# Fitting a minibinder to the active-site face of a thioredoxin family protein

The binder covered a patch of loops and helix edges around the Trp-Cys-Gly-His-Cys motif of its target, a thioredoxin family protein from Gammaproteobacteria. This surface offered tryptophan rings, exposed backbone and several positively charged side chains. All structures and binding effects described here came from computation rather than experiment.

Target sequence: MQAMTIGFNSEYAEEAPSLEEIEGLKGPVLLEFGAPWCGHCQAARDAIEDTMKSNADMAHIKVFDGKGKRLGRQFGVKLWPTLILLQDGQEVKRIVRFTSKVEVRELLAYCSVLSKP

Starting binder, 65 residues: HFYYRIKSPRLRELFEYFYEEFKEYVPEEEFENIANYIKDVDDEEFEYMANYMFNYFDSLLFKLQ

The two are predicted to dock like this:
Amino acid sequence: MQAMTIGFNSEYAEEAPSLEEIEGLKGPVLLEFGAPWCGHCQAARDAIEDTMKSNADMAHIKVFDGKGKRLGRQFGVKLWPTLILLQDGQEVKRIVRFTSKVEVRELLAYCSVLSKP
Amino acid sequence: HFYYRIKSPRLRELFEYFYEEFKEYVPEEEFENIANYIKDVDDEEFEYMANYMFNYFDSLLFKLQ
């Protein structure tokens, strides 16, 4: 899938999955919108990377939300960075303009609640 | 003068607002870059490009801190 890695995703992709492709995903997925030049996005990078080291099996989709890009609009993204937790292709929770790994860890904790055995 | 290349009247007005507000802090080349980026965007895309411009200038100001 375009723009997706298993574990930490290091680059904002110009081409994103379609909404249909997103809605077909299974399990927990981290969806990120922003821009490579965005200062807030750059400031959030370490928090995301550090948290993903503890969740290295989670898929991470990272998308540039620029001119003509549709996926961010479909998710109603307004501020960068926006980090969305998906479960089976559906949004569970989002955070925006975060700088702390505590915020990222709390976001990901929603997937452990949903995934309880 | 470079903002007249912006085809959307609503985006042009918003660009002019950012220019007047931040021209003392932000280099002229940044204004030219964003004007070129949004120049062909239609009015129907206003909300999304307004968000882009906000994030662009907000990012520059954040970096200046």

A script chose the mutations. Each design was built on the best one so far, the incumbent, and compared with it.

## The third helix and binder Tyr37

Design 1 was p.Asp58Leu + p.Phe62Pro. Binder Asp58 had formed a hydrogen bond with target His40 and a salt bridge with Arg97, while binder Phe62 lay against target Gly39, His40 and Ala43. Predicted affinity was far lower, and no reliable binding mode emerged. Leucine cannot pair with a charge and proline disrupts helices, so either could have been responsible.

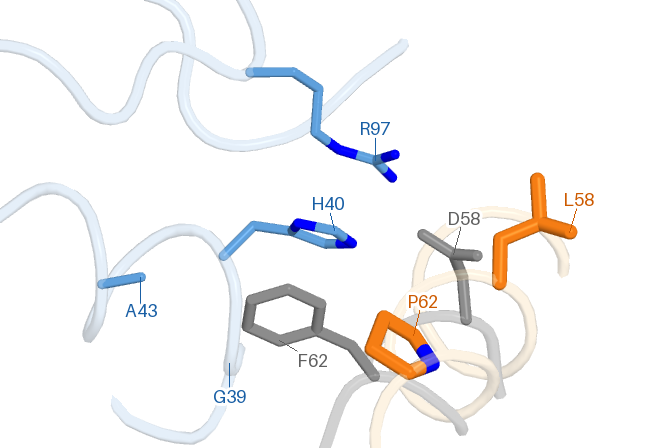
Mutations p.Asp58Leu + p.Phe62Pro overlaid on the earlier pose near target Gly39, His40, Ala43 and Arg97, with old side chains gray, new ones orange and target residues blue. Each close-up shows one of several predicted models, with close polar atoms joined by dashes; some don't hold up in repeat predictions, and the text doesn't count them.

Design 2 combined p.Tyr37Asp + p.Tyr56Leu. Tyr37, in the binder's second helix, had packed and hydrogen-bonded with target Lys67, and binder Tyr56 had rested on target Trp37. The pair came out far behind in the prediction. Its placement was uncertain, but a possible charge pair with Lys67 apparently could not make up for the lost rings.

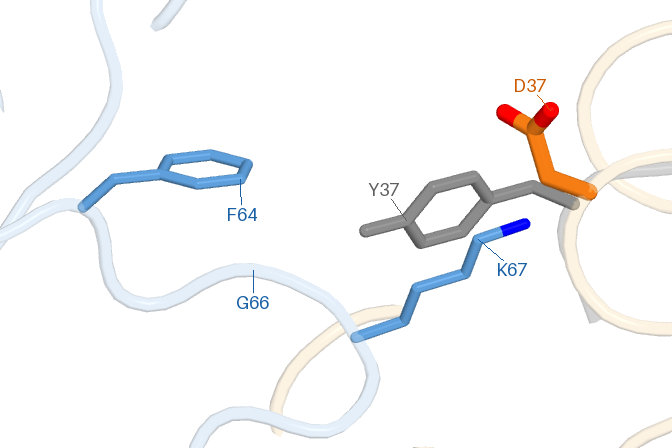
Mutation p.Tyr37Asp beside target Phe64, Gly66 and Lys67.

Design 3 carried p.Asn51Ala + p.Asn55Ser. Binder Asn51 had touched target Lys78, while binder Asn55 had hydrogen-bonded to target Arg97 and the backbone of Lys78 and Trp80. The change was predicted to destabilize the complex severely, leaving no trustworthy pose. Serine was probably too short to replace the amide's bonds, although the alanine may also have mattered.

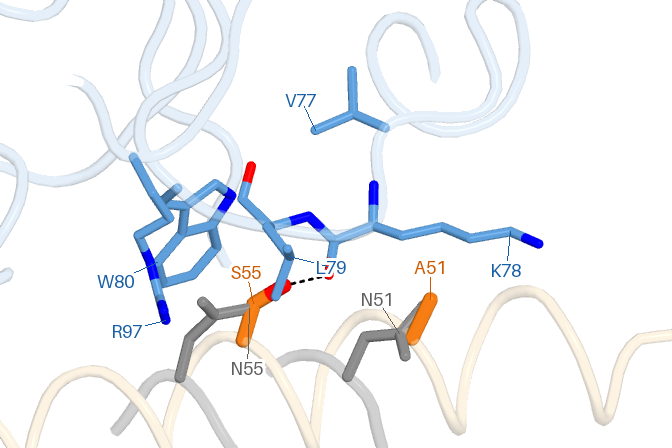
Mutations p.Asn51Ala + p.Asn55Ser near target Lys78, Leu79, Trp80 and Arg97.

Design 4, p.Tyr37Phe, removed only the hydroxyl from the binder ring that met target Lys67. It was predicted to be very harmful, and the binder could not be placed with confidence. Because phenylalanine keeps the ring, the likely loss was a hydrogen bond from the hydroxyl to the Lys67 backbone.

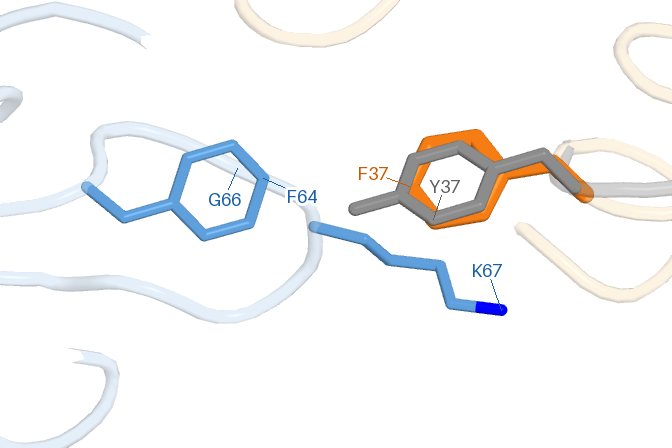
Mutation p.Tyr37Phe overlaid on the earlier pose by target Phe64, Gly66 and Lys67.

Design 5, p.Tyr48Gln + p.Asn55Thr, replaced a binder ring that had leaned on target Arg73 and the amide that had bonded to target Lys78, Trp80 and Arg97. Predicted affinity was much lower, with the docking unresolved. This second setback involving Asn55 suggested that its amide mattered, though neither design isolated it.

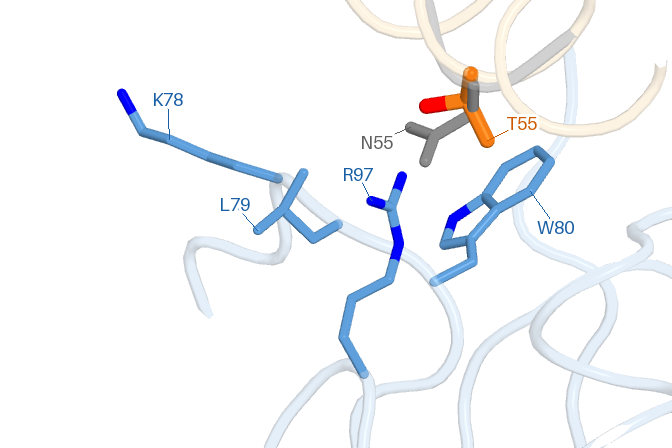
Mutation p.Asn55Thr among target Lys78, Leu79, Trp80 and Arg97.

Design 6 made p.Phe62Val alone, where the binder had covered target Gly39, His40 and Ala43. It fell far behind in the prediction and yielded no dependable pose. Glycine leaves the backbone open to a flat ring, and valine, shorter and less suited to helices, presumably could not cover it.

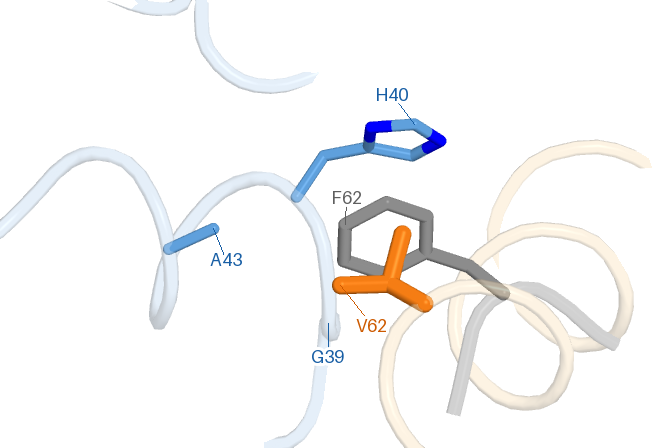
Mutation p.Phe62Val facing target Gly39, His40 and Ala43.

## The aromatic contacts and the helices behind them

Design 7 introduced p.Phe15Leu in the binder's first helix, where the old residue had no lasting target contact. Predicted affinity was higher, and this became the incumbent. Leu15 also stayed off the target, and a salt bridge from binder Glu47 to target Lys78 disappeared, so the contacts did not explain the gain.

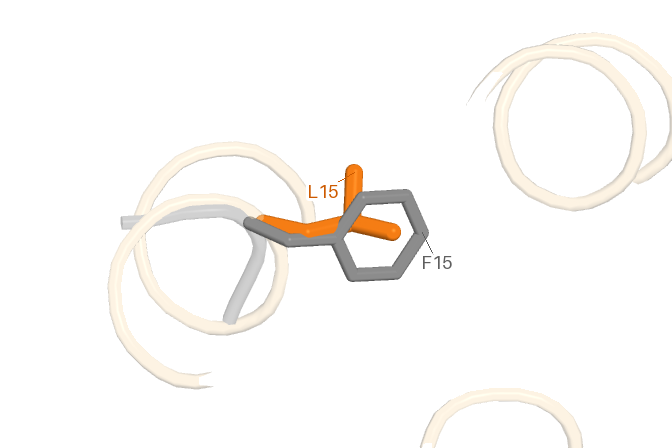
Mutation p.Phe15Leu, with no target residue near enough to draw.

Design 8, p.Tyr52Trp, enlarged a binder ring that had nestled among target Trp37, Phe64, Gly66 and Trp80. It was predicted to destabilize the complex greatly. Trp52 kept the tryptophan contacts but lost Phe64 and Gly66, and binder Ser59 stopped packing against target Trp37. Binder Tyr48 gained hydrogen bonds to target Asp65 and Gly66, which evidently did not compensate. The indole was probably too bulky for this hollow.

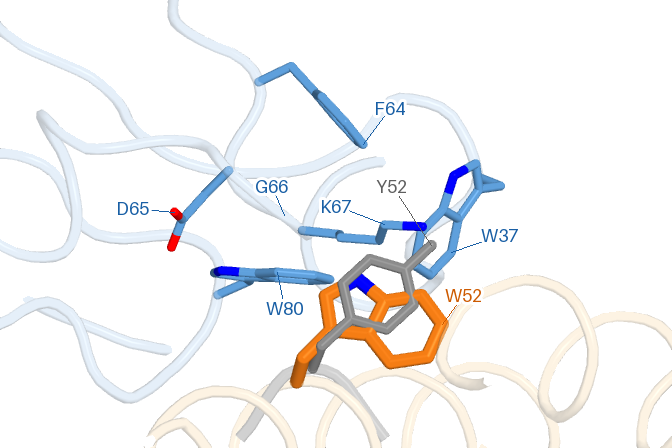
Mutation p.Tyr52Trp amid target Trp37, Phe64, Gly66 and Trp80.

Design 9 was p.Ile34Phe + p.Phe62Glu. Binder Ile34 had made no persistent target contact, whereas Phe62 had covered the patch at target Gly39. The combination was predicted to be very harmful, and no clear pose remained. Glutamate seemed a poor substitute for the ring, as valine had been, though Phe34 might also have strained the binder's fold.

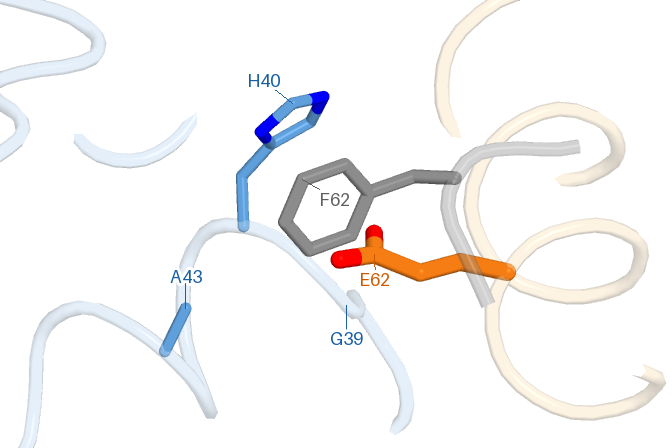
Mutation p.Phe62Glu beside target Gly39, His40 and Ala43.

Design 10, p.Phe54Arg, changed a binder residue that had touched target Leu79. It came out ahead in the prediction and was carried forward with Leu15. Arg54 found no steady partner on the target, but binder Asn55 now packed against target Leu79, and binder Asp58 against target Arg97 while losing its hydrogen bond to His40. The benefit may have come from this resettling of neighbors.

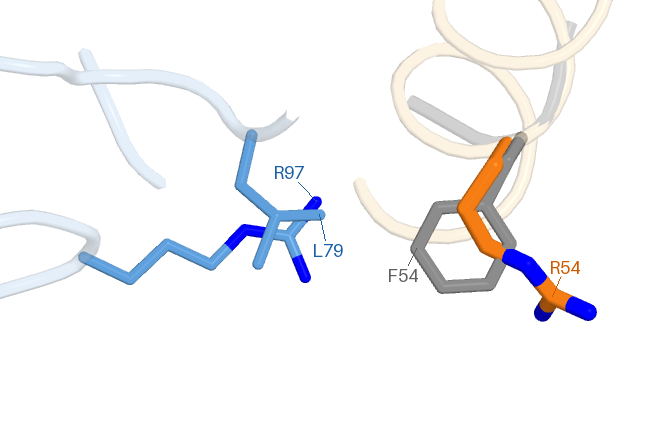
Mutation p.Phe54Arg near target Leu79 and Arg97.

Design 11, p.Asn33Lys + p.Lys39Ile, altered two positions in the binder's second helix that had not engaged the target. The pair was predicted to be helpful, and both joined the incumbent. Neither new residue held a target contact, so any benefit was probably indirect and could not be assigned to one of them.

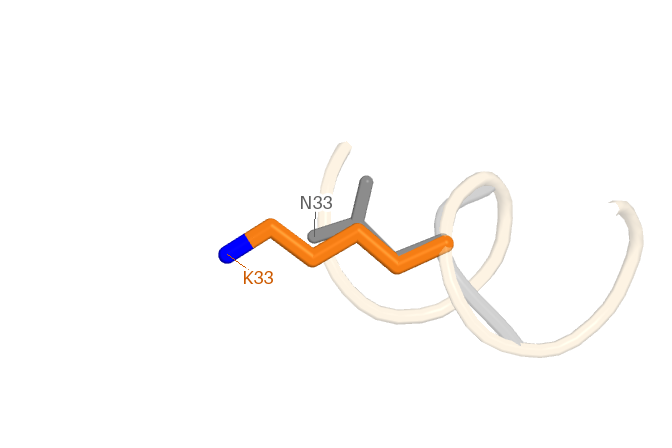
Mutation p.Asn33Lys, with no target residue within drawing range.

Design 12 made p.Val26Ile at a binder loop position without regular target contact. It was predicted to be harmless but no real improvement, and was not kept. Ile26 likewise left the target alone, consistent with a conservative swap outside the interface.

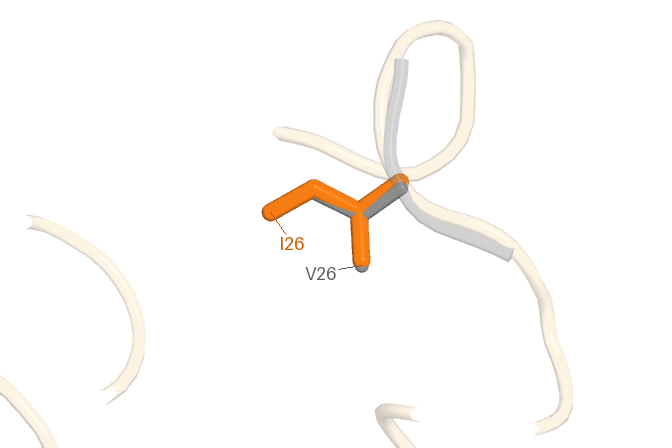
Mutation p.Val26Ile, too far from the target for any of its residues to appear.

## The edges of the site, at target Arg73 and Gly39

Design 13 paired p.Tyr48Ala + p.Lys63Gly. Binder Tyr48 had rested on target Arg73, and binder Lys63 had touched target Gly39 and hydrogen-bonded to the target's Trp37 backbone. Predicted affinity was far lower, and the arrangement of the complex became uncertain. Lost ring packing, a helix end loosened by glycine, or both could have accounted for it.

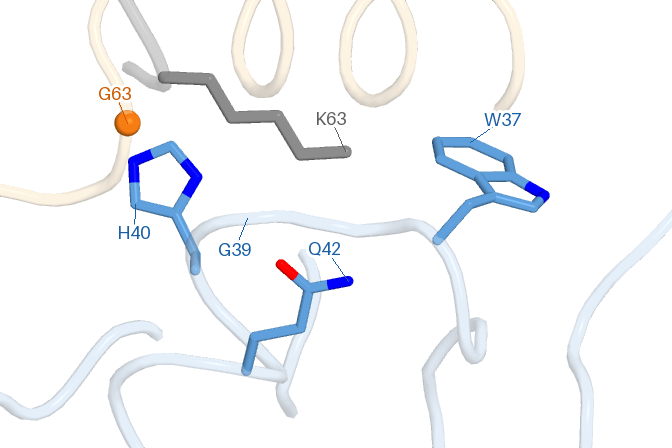
Mutation p.Lys63Gly overlaid on the earlier pose near target Trp37, Gly39, His40 and Gln42.

Design 14 was p.Tyr48Glu + p.Ser59Met. Besides the ring on target Arg73, it replaced binder Ser59, which had sat against target Trp37 and Cys38 and bonded to the backbone of Trp37 and Gly39. It came out far behind in the prediction, without a credible pose. Methionine lacks the hydroxyl and probably crowded this close approach, although the glutamate's share was unknown.

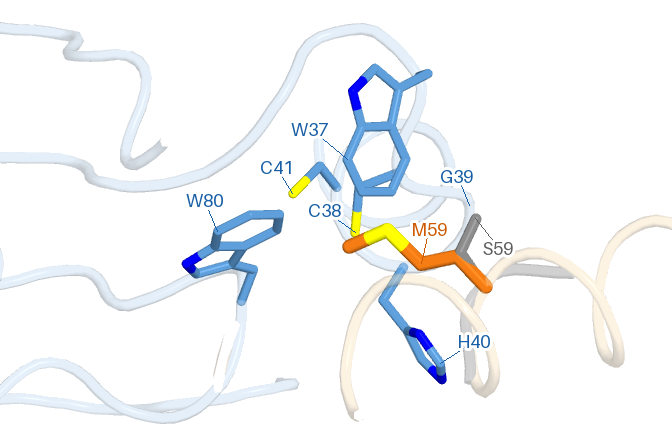
Mutation p.Ser59Met overlaid on the earlier pose by target Trp37, Cys38, Gly39 and Trp80.

Design 15, p.Glu45Ala, changed a binder loop residue that had formed a salt bridge with target Arg73. Predicted affinity was lower, though less drastically than in the previous design. Ala45 made no stable target contact, suggesting that the charge pair had been useful.

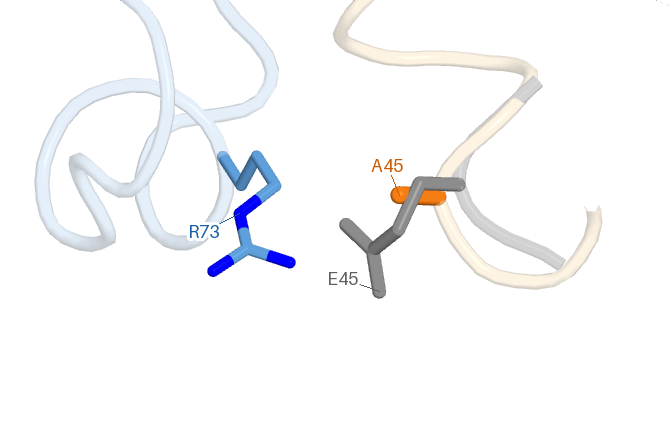
Mutation p.Glu45Ala opposite target Arg73.

Design 16 made p.Lys63Leu, where the binder had met target Gly39 and the Trp37 backbone. Predicted affinity was essentially unchanged, and the incumbent stayed. Leu63 still touched Gly39 but lost the hydrogen bond, which therefore seemed dispensable.

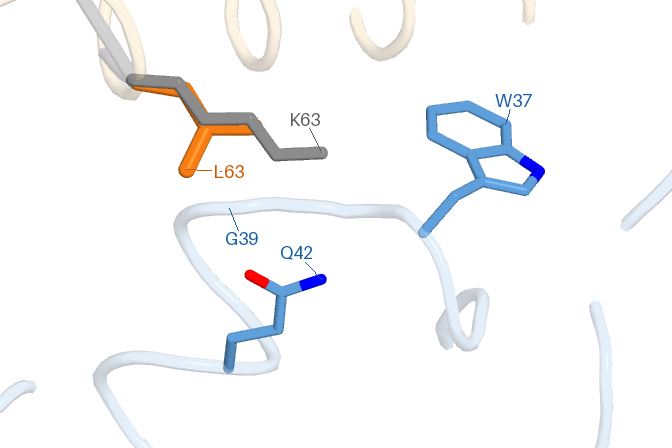
Mutation p.Lys63Leu beside target Trp37, Gly39 and Gln42.

Design 17 combined p.Phe18Tyr + p.Tyr48His. Binder Phe18 had lacked a lasting target contact, while Tyr48 had lain against target Arg73. The pair was predicted to stabilize the complex and was kept. His48 retained Arg73 and added packing against target Asp65 and a hydrogen bond to the Gly66 backbone, while binder Arg54 now reached target Leu79. The smaller polar ring plausibly fitted better, but Tyr18, though still off the target, may have contributed.

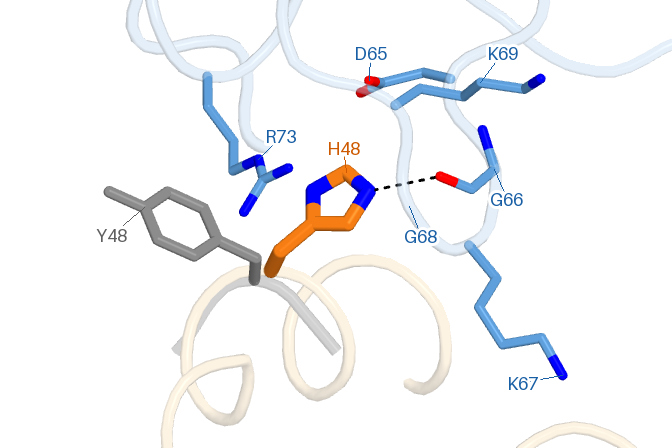
Mutation p.Tyr48His near target Asp65, Gly66 and Arg73.

## The whole interface

Design 17 was the best overall, with far higher predicted affinity than the start and a confidently modelled interface. It carried p.Phe15Leu + p.Phe18Tyr + p.Asn33Lys + p.Lys39Ile + p.Tyr48His + p.Phe54Arg.

Final binder: HFYYRIKSPRLRELLEYYYEEFKEYVPEEEFEKIANYIIDVDDEEFEHMANYMRNYFDSLLFKLQ

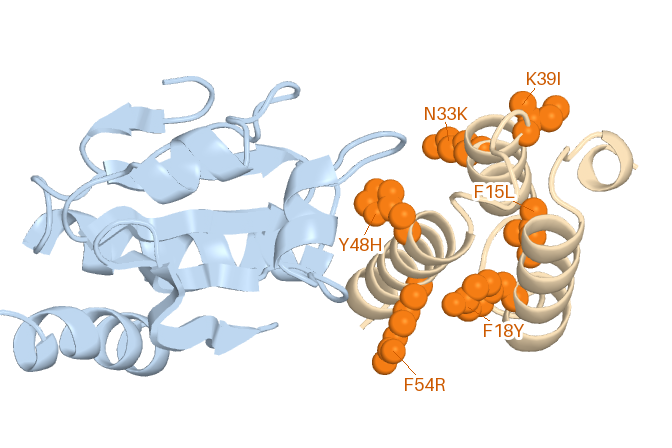
The final complex, with the target pale blue, the binder pale orange and side chains that differ from the start as orange spheres.

The predictions favored a binder that laid rings on this target and hydrogen-bonded to its exposed backbone. Single mutations gave the clearest support for binder Tyr37 with its hydroxyl at target Lys67, Tyr52 in the hollow by target Trp37 and Trp80, Phe62 over target Gly39, and an acidic Glu45 opposite target Arg73. Paired mutations suggested, less firmly, keeping the binder's Asn55 amide, Asp58 carboxylate, small Ser59 hydroxyl and Tyr56 ring, along with a ring such as histidine at position 48.

Binder position 54 did better with arginine, position 63 tolerated leucine, and other predicted gains arose away from the interface. The predictions argued against enlarging Tyr52, removing the Tyr37 hydroxyl or giving up the Phe62 ring, and more tentatively against bulk at position 59 and proline or glycine in the binding helix.